# Side-chain swaps in a minibinder against a Tolumonas DUF2066 protein

A site that mixes oily and polar groups poses a chemical problem. Covering nonpolar surface is generally favorable, but every amide or charge covered along with it gives up water and needs a new partner. The target here, a DUF2066 domain-containing protein from Tolumonas, presents such a mixture, spread across helices, strands and loops. The binder is a helical miniprotein of 69 residues.

Target sequence: MLLSLGWSLPSQAMPERILCWLLDSTAKEQIVPDDKSTRWPQLFNYQSSVSYRFIFPIMDLDDATQIQPATIENAFMSPLLLVSRRYDADKLLLGQLHQQDGEWTLDWQLHDARNDGAVIIRGQARGMQNQLVNQVVAALEAYVQERNSVTVKNVRQLSQIDTGSKLARLETVAPVQSSYFQFY

Starting binder: SMSNWELAYEYEELRQAVKKGNEGVREEYEEIKSLYLAKLEEVREEAKKEGNPDIERAAEEAIKEVKED

In silico complex, binder last:
Amino acid sequence: MLLSLGWSLPSQAMPERILCWLLDSTAKEQIVPDDKSTRWPQLFNYQSSVSYRFIFPIMDLDDATQIQPATIENAFMSPLLLVSRRYDADKLLLGQLHQQDGEWTLDWQLHDARNDGAVIIRGQARGMQNQLVNQVVAALEAYVQERNSVTVKNVRQLSQIDTGSKLARLETVAPVQSSYFQFY
Amino acid sequence: SMSNWELAYEYEELRQAVKKGNEGVREEYEEIKSLYLAKLEEVREEAKKEGNPDIERAAEEAIKEVKED
Repeated sequence: MLLSLGWSLPSQAMPERILCWLLDSTAKEQIVPDDKSTRWPQLFNYQSSVSYRFIFPIMDLDDATQIQPATIENAFMSPLLLVSRRYDADKLLLGQLHQQDGEWTLDWQLHDARNDGAVIIRGQARGMQNQLVNQVVAALEAYVQERNSVTVKNVRQLSQIDTGSKLARLETVAPVQSSYFQFY
Repeated sequence: SMSNWELAYEYEELRQAVKKGNEGVREEYEEIKSLYLAKLEEVREEAKKEGNPDIERAAEEAIKEVKED
């Protein structure tokens, strides 16, 4: 492997930090921690990219005293946002994992930790653990691609229009391209 | 029949639509808001019965936020 650092310019864009608050109904300690008690942190971390990085809570200090399974089950964003600030999270991935007869299911929601926990997208995944993680990652990649496409289109429209007032009216009709993509 | 997550999600979607002036969904928004509040009240009462003050406070805060909208 060749490391060519020296004069390379690093990307100025840091990957978004996605803090995962997952509940595993098969474990006694339902909240999935950042350790080796389950494989979930490792499976998600293999899917980290230049755009985002999955992290899991340590659950050994203030986290364990403030976040309970019911906090996640009910999507109580105020305590989740407060605790998640220690991780410098950009997004929160809330999820509920179930297993039956060797098949996993995950109901999940992605929240914007920088916009008062507003929900961005949601989805479901099923299968073996790696298949489940791949489905979540695929939805995140679709969201990132859609967000980037809207940004490029808006820039082109602004450069073609000599007044912003007409463009502002057009942007109040947000594009509906992703199944559960929401744009404030 | 809807889960807590589904009600919270539907409430937020309908709230944003009404906030942006879509009066066509007003009746659905009010119905979902009522169902979500009822669910939050159930969570609060169960937390109180089980002696879980942190969840009780979280539910109370969520109820307050919904009623203020």

All structures here are models, and every effect on binding is a computed estimate that no experiment has tested.

In the starting model, the binder's first helix lays W5 against target I72, E73 and N74 and the strand residues L94 to Q96 and D107 to Q109. On the same helix, N4 hydrogen-bonds to target N74, Y9 lies against target V119 and R122, and E10 forms a salt bridge with that arginine. Binder L40 and V43 of the second helix join A58 and A62 of the third around target F76. Between these helices, binder N52 hydrogen-bonds to target Q68, while nearby binder I55 rests on target Q68, A70 and T71.

Each round makes one swap in the running best, the most favorable binder so far, and is judged against it.

## Round 1: D54Y

Replacing aspartate with tyrosine at position 54, early in the binder's third helix, is predicted to strengthen binding. The aspartate only grazes target T65 and Q68, whereas the tyrosine settles against T65. A ring reaches farther than a short carboxylate and is easier to remove from water, which probably suits the partly nonpolar surface of a threonine. D54Y enters the running best.

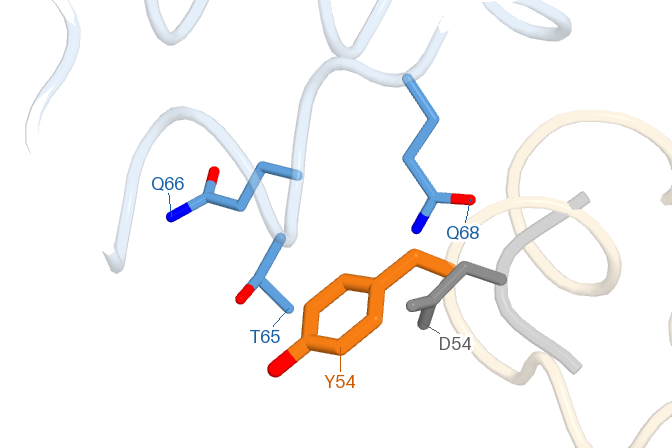
The D54Y swap near target T65, Q66 and Q68, with the old side chain in gray, the new one in orange and the target's residues in blue. Throughout, dashed lines are the polar contacts of just the one model drawn; the text follows the consensus of the predictions, so the two can differ.

## Round 2: A59E

A59E, in the third helix, is computed to be highly unfavorable. The alanine's methyl group lies against target F76, and with glutamate in its place the binder has no reliable modeled position. The new contacts are therefore unknown, but a longer, charged side chain is plausibly a poor neighbor for the phenyl ring. Alanine stays.

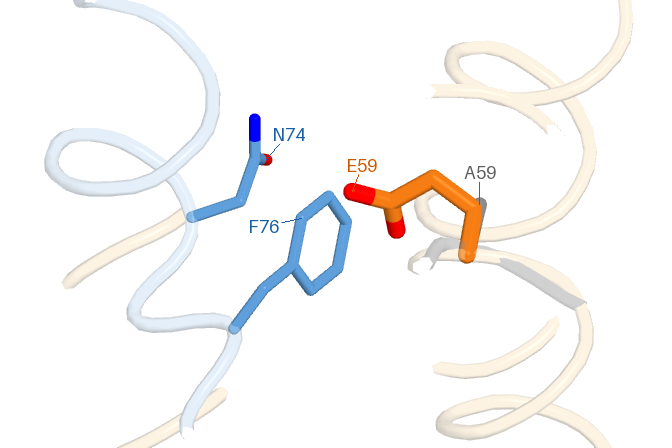
A59E laid onto the earlier design's pose, with target N74 and F76.

## Round 3: A59I

With isoleucine at the same position, predicted binding is again much weaker. Where alanine meets target F76, this variant yields no trustworthy arrangement of the complex. Isoleucine is nonpolar, so charge cannot explain both results. The likelier common cause is size, with room for a methyl group and little more. The swap is dropped.

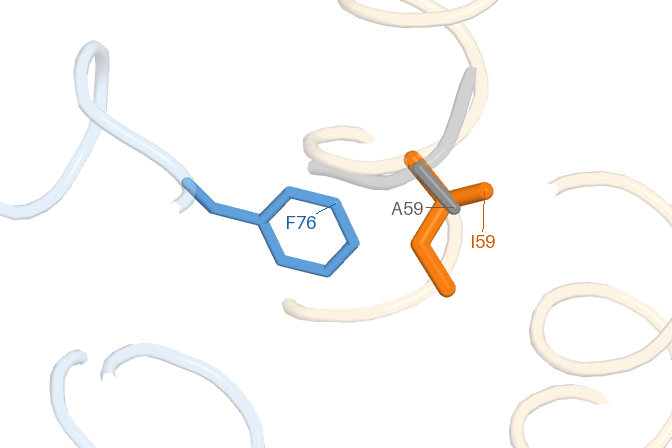
A59I superimposed on the earlier design's pose, beside target F76.

## Round 4: N52I

N52I, in the loop before the binder's third helix, brings a large predicted loss. The asparagine hydrogen-bonds to target Q68, which an isoleucine side chain cannot do, and the variant's placement on the target becomes uncertain. The missing bond may be responsible, though a branched residue could also disturb the shape of the loop. The running best keeps N52.

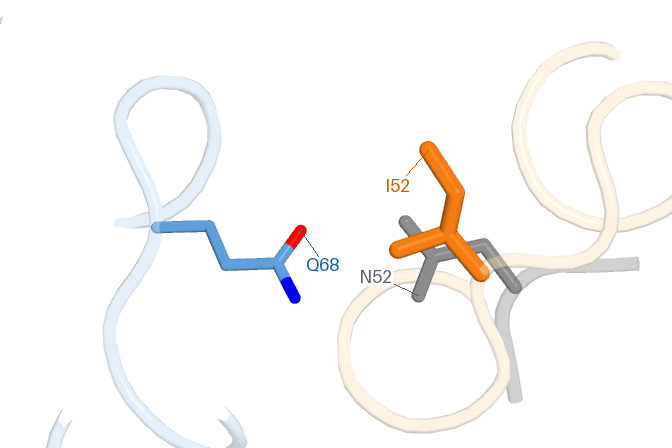
The N52I swap, shown with target Q68.

## Round 5: Y9A

Trimming tyrosine to alanine at position 9 of the first helix is computed to be favorable. Both side chains lie against target R122, so that contact survives without the ring. Perhaps the smaller residue lets the helix sit more comfortably, but the contacts alone do not explain the gain. Y9A is carried forward with D54Y.

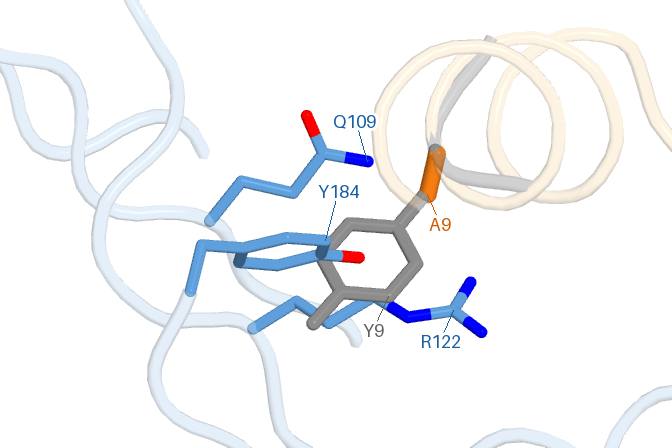
Y9A with the old binder laid onto the new pose, showing target Q109, R122 and Y184.

## Round 6: N52D

Aspartate at loop position 52 is predicted to weaken binding. The asparagine's hydrogen bond to target Q68 gives way to a glancing contact. Aspartate has nearly the same shape, but it carries a charge and lacks the amide's hydrogen-bond donor. This suggests that the amide itself matters, while the similar shape and polarity may explain why the loss is milder than with isoleucine. N52 is retained.

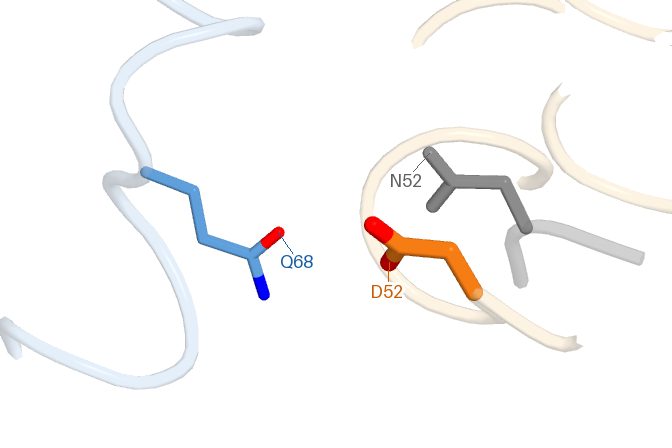
Close-up of N52D and target Q68.

## Round 7: L40Y

The L40Y variant, altered in the second helix, is inferior by the score. Leucine rests on target F76; tyrosine keeps that contact and adds a hydrogen bond to the backbone of target N74. Elsewhere, however, binder W5 loses its packing against target E73. One reading is that accommodating the larger ring shifts the binder, at a cost the new bond does not repay. Leucine remains.

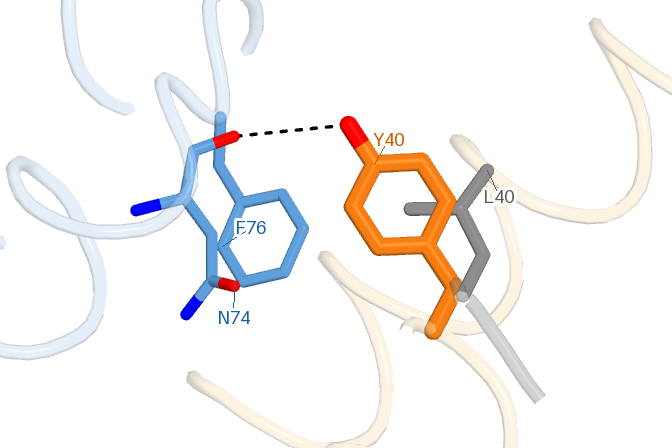
L40Y alongside target N74 and F76.

## Round 8: V43W

Predicted binding is far weaker when tryptophan replaces V43 in the second helix. The valine fits against target N74 and F76, while the tryptophan variant cannot be placed with confidence. An indole is probably too bulky for a spot that a compact side chain already fills. The running best is unchanged.

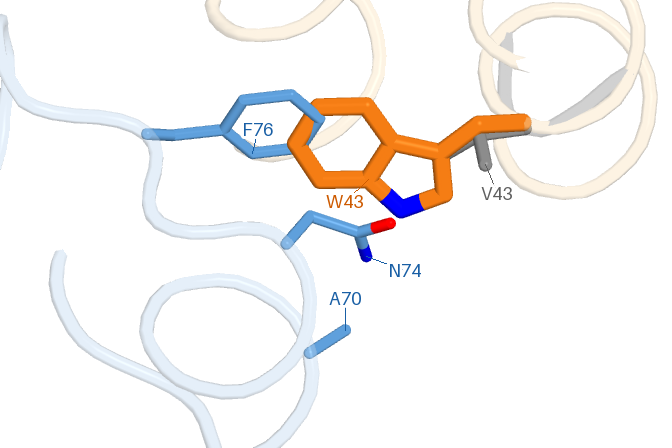
V43W overlaid on the earlier design's pose, with target A70, N74 and F76.

## Round 9: E10Y

E10Y, in the first helix, leaves predicted binding about the same. In the running best the glutamate now only brushes target R122, its salt-bridge partner in the starting model. The tyrosine lies against target S165 instead. One modest contact seems to be traded for another, and the swap is not adopted.

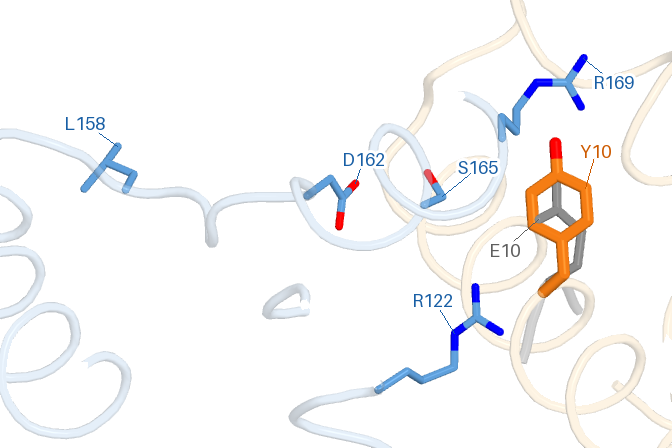
E10Y among target R122, L158, D162, S165 and R169.

## Round 10: N4E

Putting glutamate at position 4 of the first helix is predicted to weaken binding sharply. The asparagine both touches target N74 and hydrogen-bonds to it, and no dependable complex emerges after the swap. Paired amides can each donate and accept, whereas glutamate only accepts, and it is longer and charged as well. Any of these differences could matter. N4 stays.

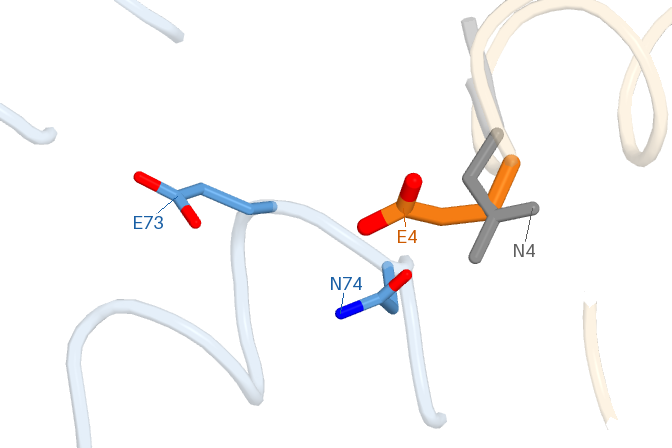
N4E placed on the earlier design's pose, near target E73 and N74.

## Round 11: A59E

A59E, now made in a binder that carries Y9A, again gives a large predicted loss. The alanine makes only marginal contact with target F76 in this running best, yet glutamate still leaves the binding arrangement unresolved. A light contact apparently need not mean spare room. The swap is discarded.

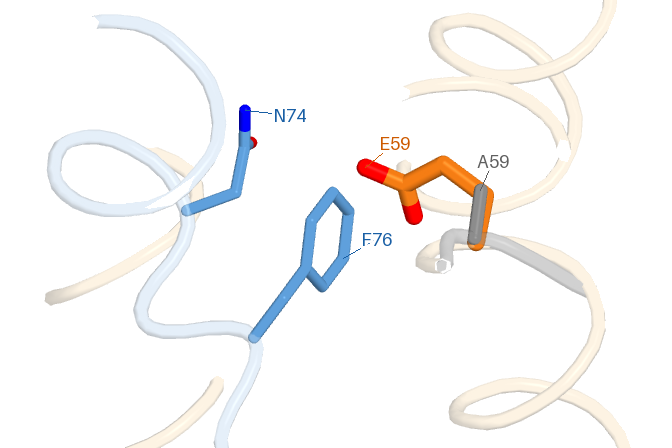
A59E and target N74 and F76, with the variant set onto the earlier design's pose.

## Round 12: E13L

Exchanging E13 of the first helix for leucine is computed to be unfavorable. Both residues lie against target Y184, so the contacts offer no clear reason. Leucine might seem the natural partner for an aromatic ring, but this position may be exposed enough to prefer a polar group. The glutamate is kept.

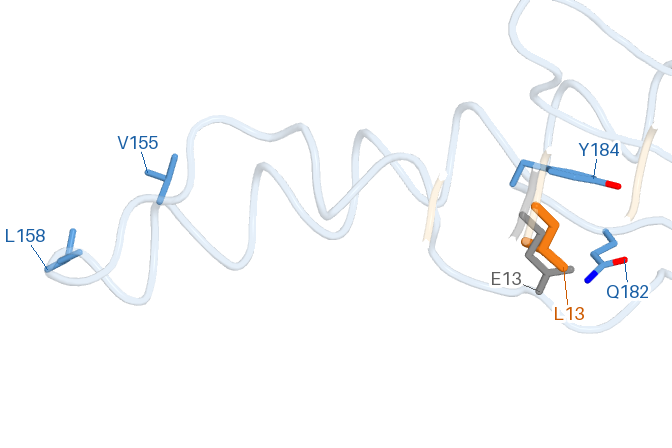
E13L with target V155, L158, Q182 and Y184.

## Round 13: A59F

Phenylalanine at binder position 59 is far inferior by the score. Alanine sits just at the edge of target F76, and although aromatic rings can stack, this variant has no convincing modeled position. Charged, branched and aromatic replacements all fare alike here, which points to their shared bulk as the probable cause. A59 remains.

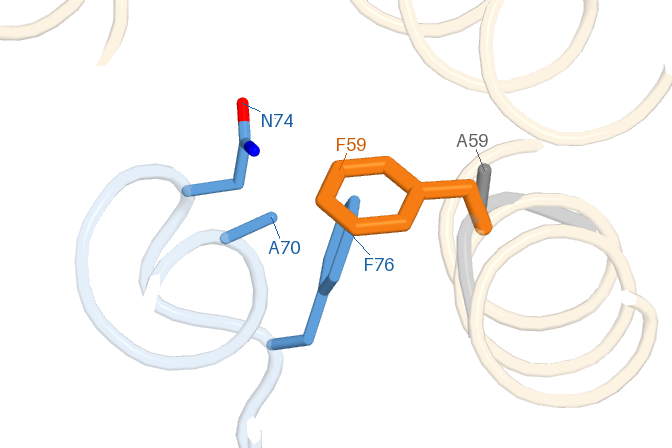
A59F laid over the earlier design's pose, showing target A70, N74 and F76.

## Round 14: N52L

N52L, in the binder's loop, is predicted to weaken binding greatly. Leucine hardly reaches target Q68, and the asparagine's hydrogen bond is gone. Binder E10 gains a salt bridge with target R122, but the design still falls well behind. Leucine lacks isoleucine's branch next to the backbone, so the missing amide is a better common explanation than branching. Asparagine stays.

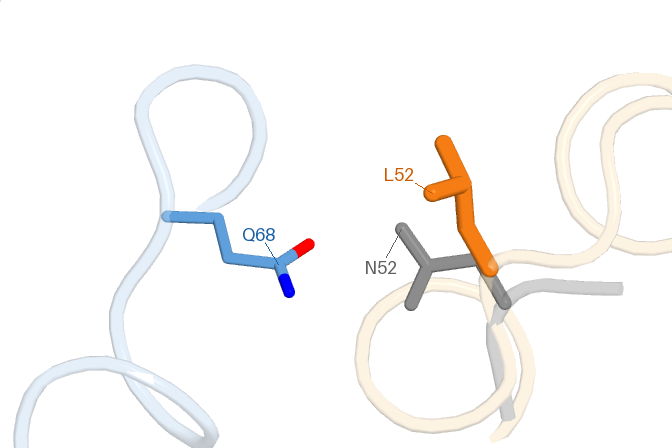
A view of N52L next to target Q68.

## Round 15: E12D

Shortening glutamate to aspartate at position 12 of the first helix gives a predicted gain. The glutamate simply lies against target V119, while the aspartate also hydrogen-bonds to the backbone of that loop residue. A salt bridge between binder E10 and target R122 appears too. Since the charge is unchanged, the benefit probably comes from geometry, with the shorter side chain better matched to the loop. E12D joins D54Y and Y9A.

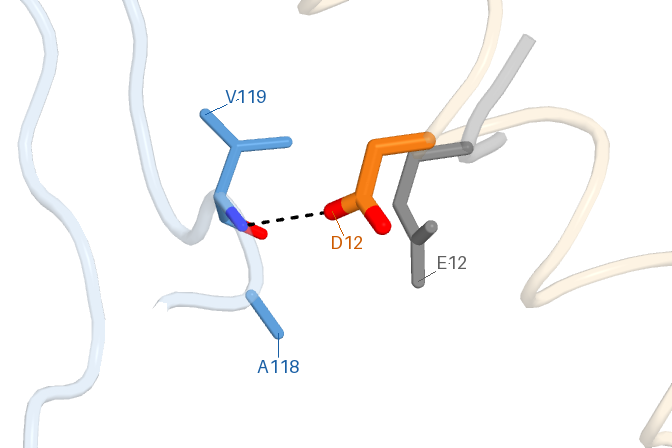
E12D beside target A118 and V119.

## Round 16: N4Q

With glutamine at binder position 4, predicted binding is much weaker. The new side chain still touches target N74 but loses the asparagine's hydrogen bond. A salt bridge that binder E13 makes with target R122 in the running best also disappears. Glutamine preserves the amide and, like glutamate, adds a methylene, so excess length could account for both results at this position. N4 is kept.

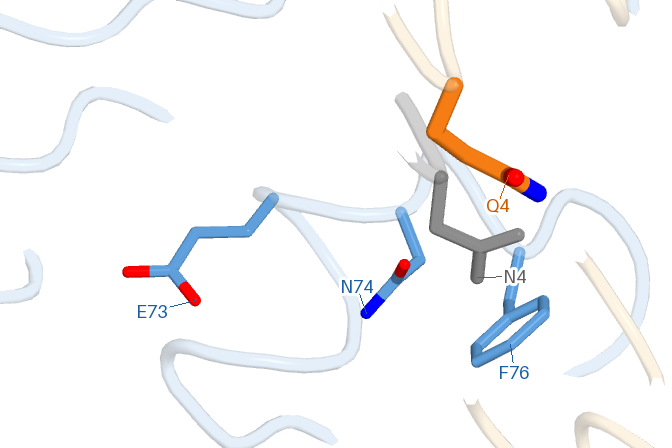
N4Q in the vicinity of target E73, N74 and F76.

## Round 17: E65K

The charge reversal E65K, late in the third helix, is computed to be favorable. Glutamate only skims target S78, whereas lysine forms a salt bridge with target D116. Binder E13 loses its contact with target Y184 along the way. A long, positive side chain plausibly suits an acidic loop residue that glutamate would tend to repel. E65K is carried forward.

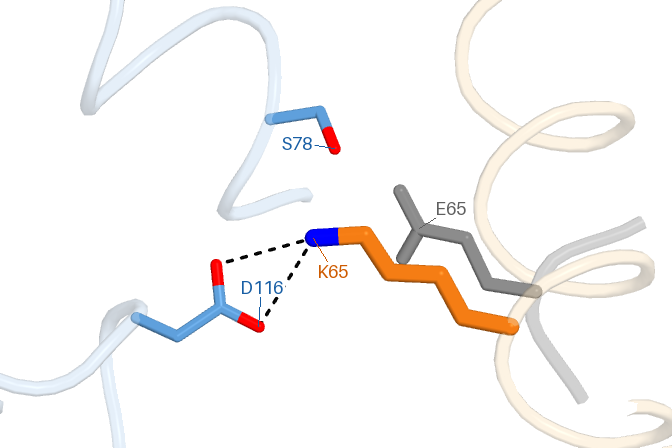
E65K with target S78 and D116.

## The design with Y9A, E12D, D54Y and E65K

The overall best design combines these four swaps. Its predicted binding is far stronger than that of the starting binder, and its interface is modeled with confidence.

Final binder: SMSNWELAAEYDELRQAVKKGNEGVREEYEEIKSLYLAKLEEVREEAKKEGNPYIERAAEEAIKKVKED

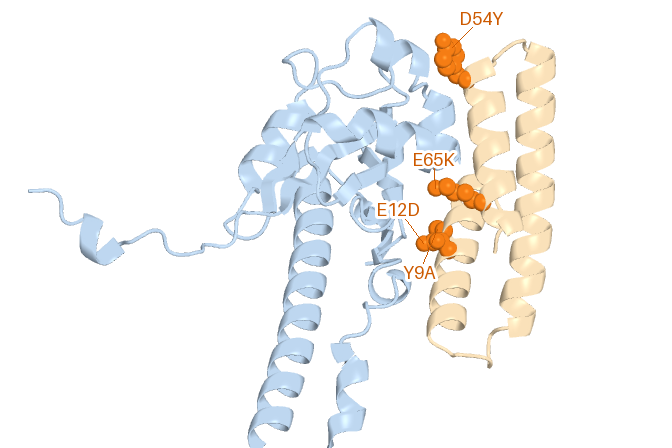
The whole final complex, with the target in pale blue, the binder in pale orange and the side chains that differ from the start as orange spheres.

## What this target wants from a binder

The predictions favor compact, nonpolar side chains around target F76, supplied by binder L40, V43, A58, A59 and A62. Every enlargement tried at positions 40, 43 and 59 is a predicted loss, so added bulk is best avoided there. Binder W5 spreads across the target's strands, hydrogen-bonding to target D107 and Q109 in the final model, and binder I55 covers target Q68, A70 and T71. Both look important, although no swap tests them.

The polar contacts appear to need an exact fit. The models prefer asparagine at binder position 4, facing target N74, and at position 52, facing target Q68. They disfavor longer side chains at the former and nonpolar or acidic ones at the latter. Along the first helix they favor a small residue at 9, aspartate at 12 for the backbone of target V119, and glutamate over leucine at 13. Binder E10 and E13 both end up paired with target R122, though position 10 tolerates tyrosine in an earlier design.

On the third helix, the predicted gains come from turning faint contacts into fuller ones: tyrosine at binder position 54 against target T65 and Q66, and lysine at 65 opposite target D116. Overall, the predictions favor adjusting reach and charge at these outer positions while preserving the close fit around target F76 and the binder's two interface asparagines.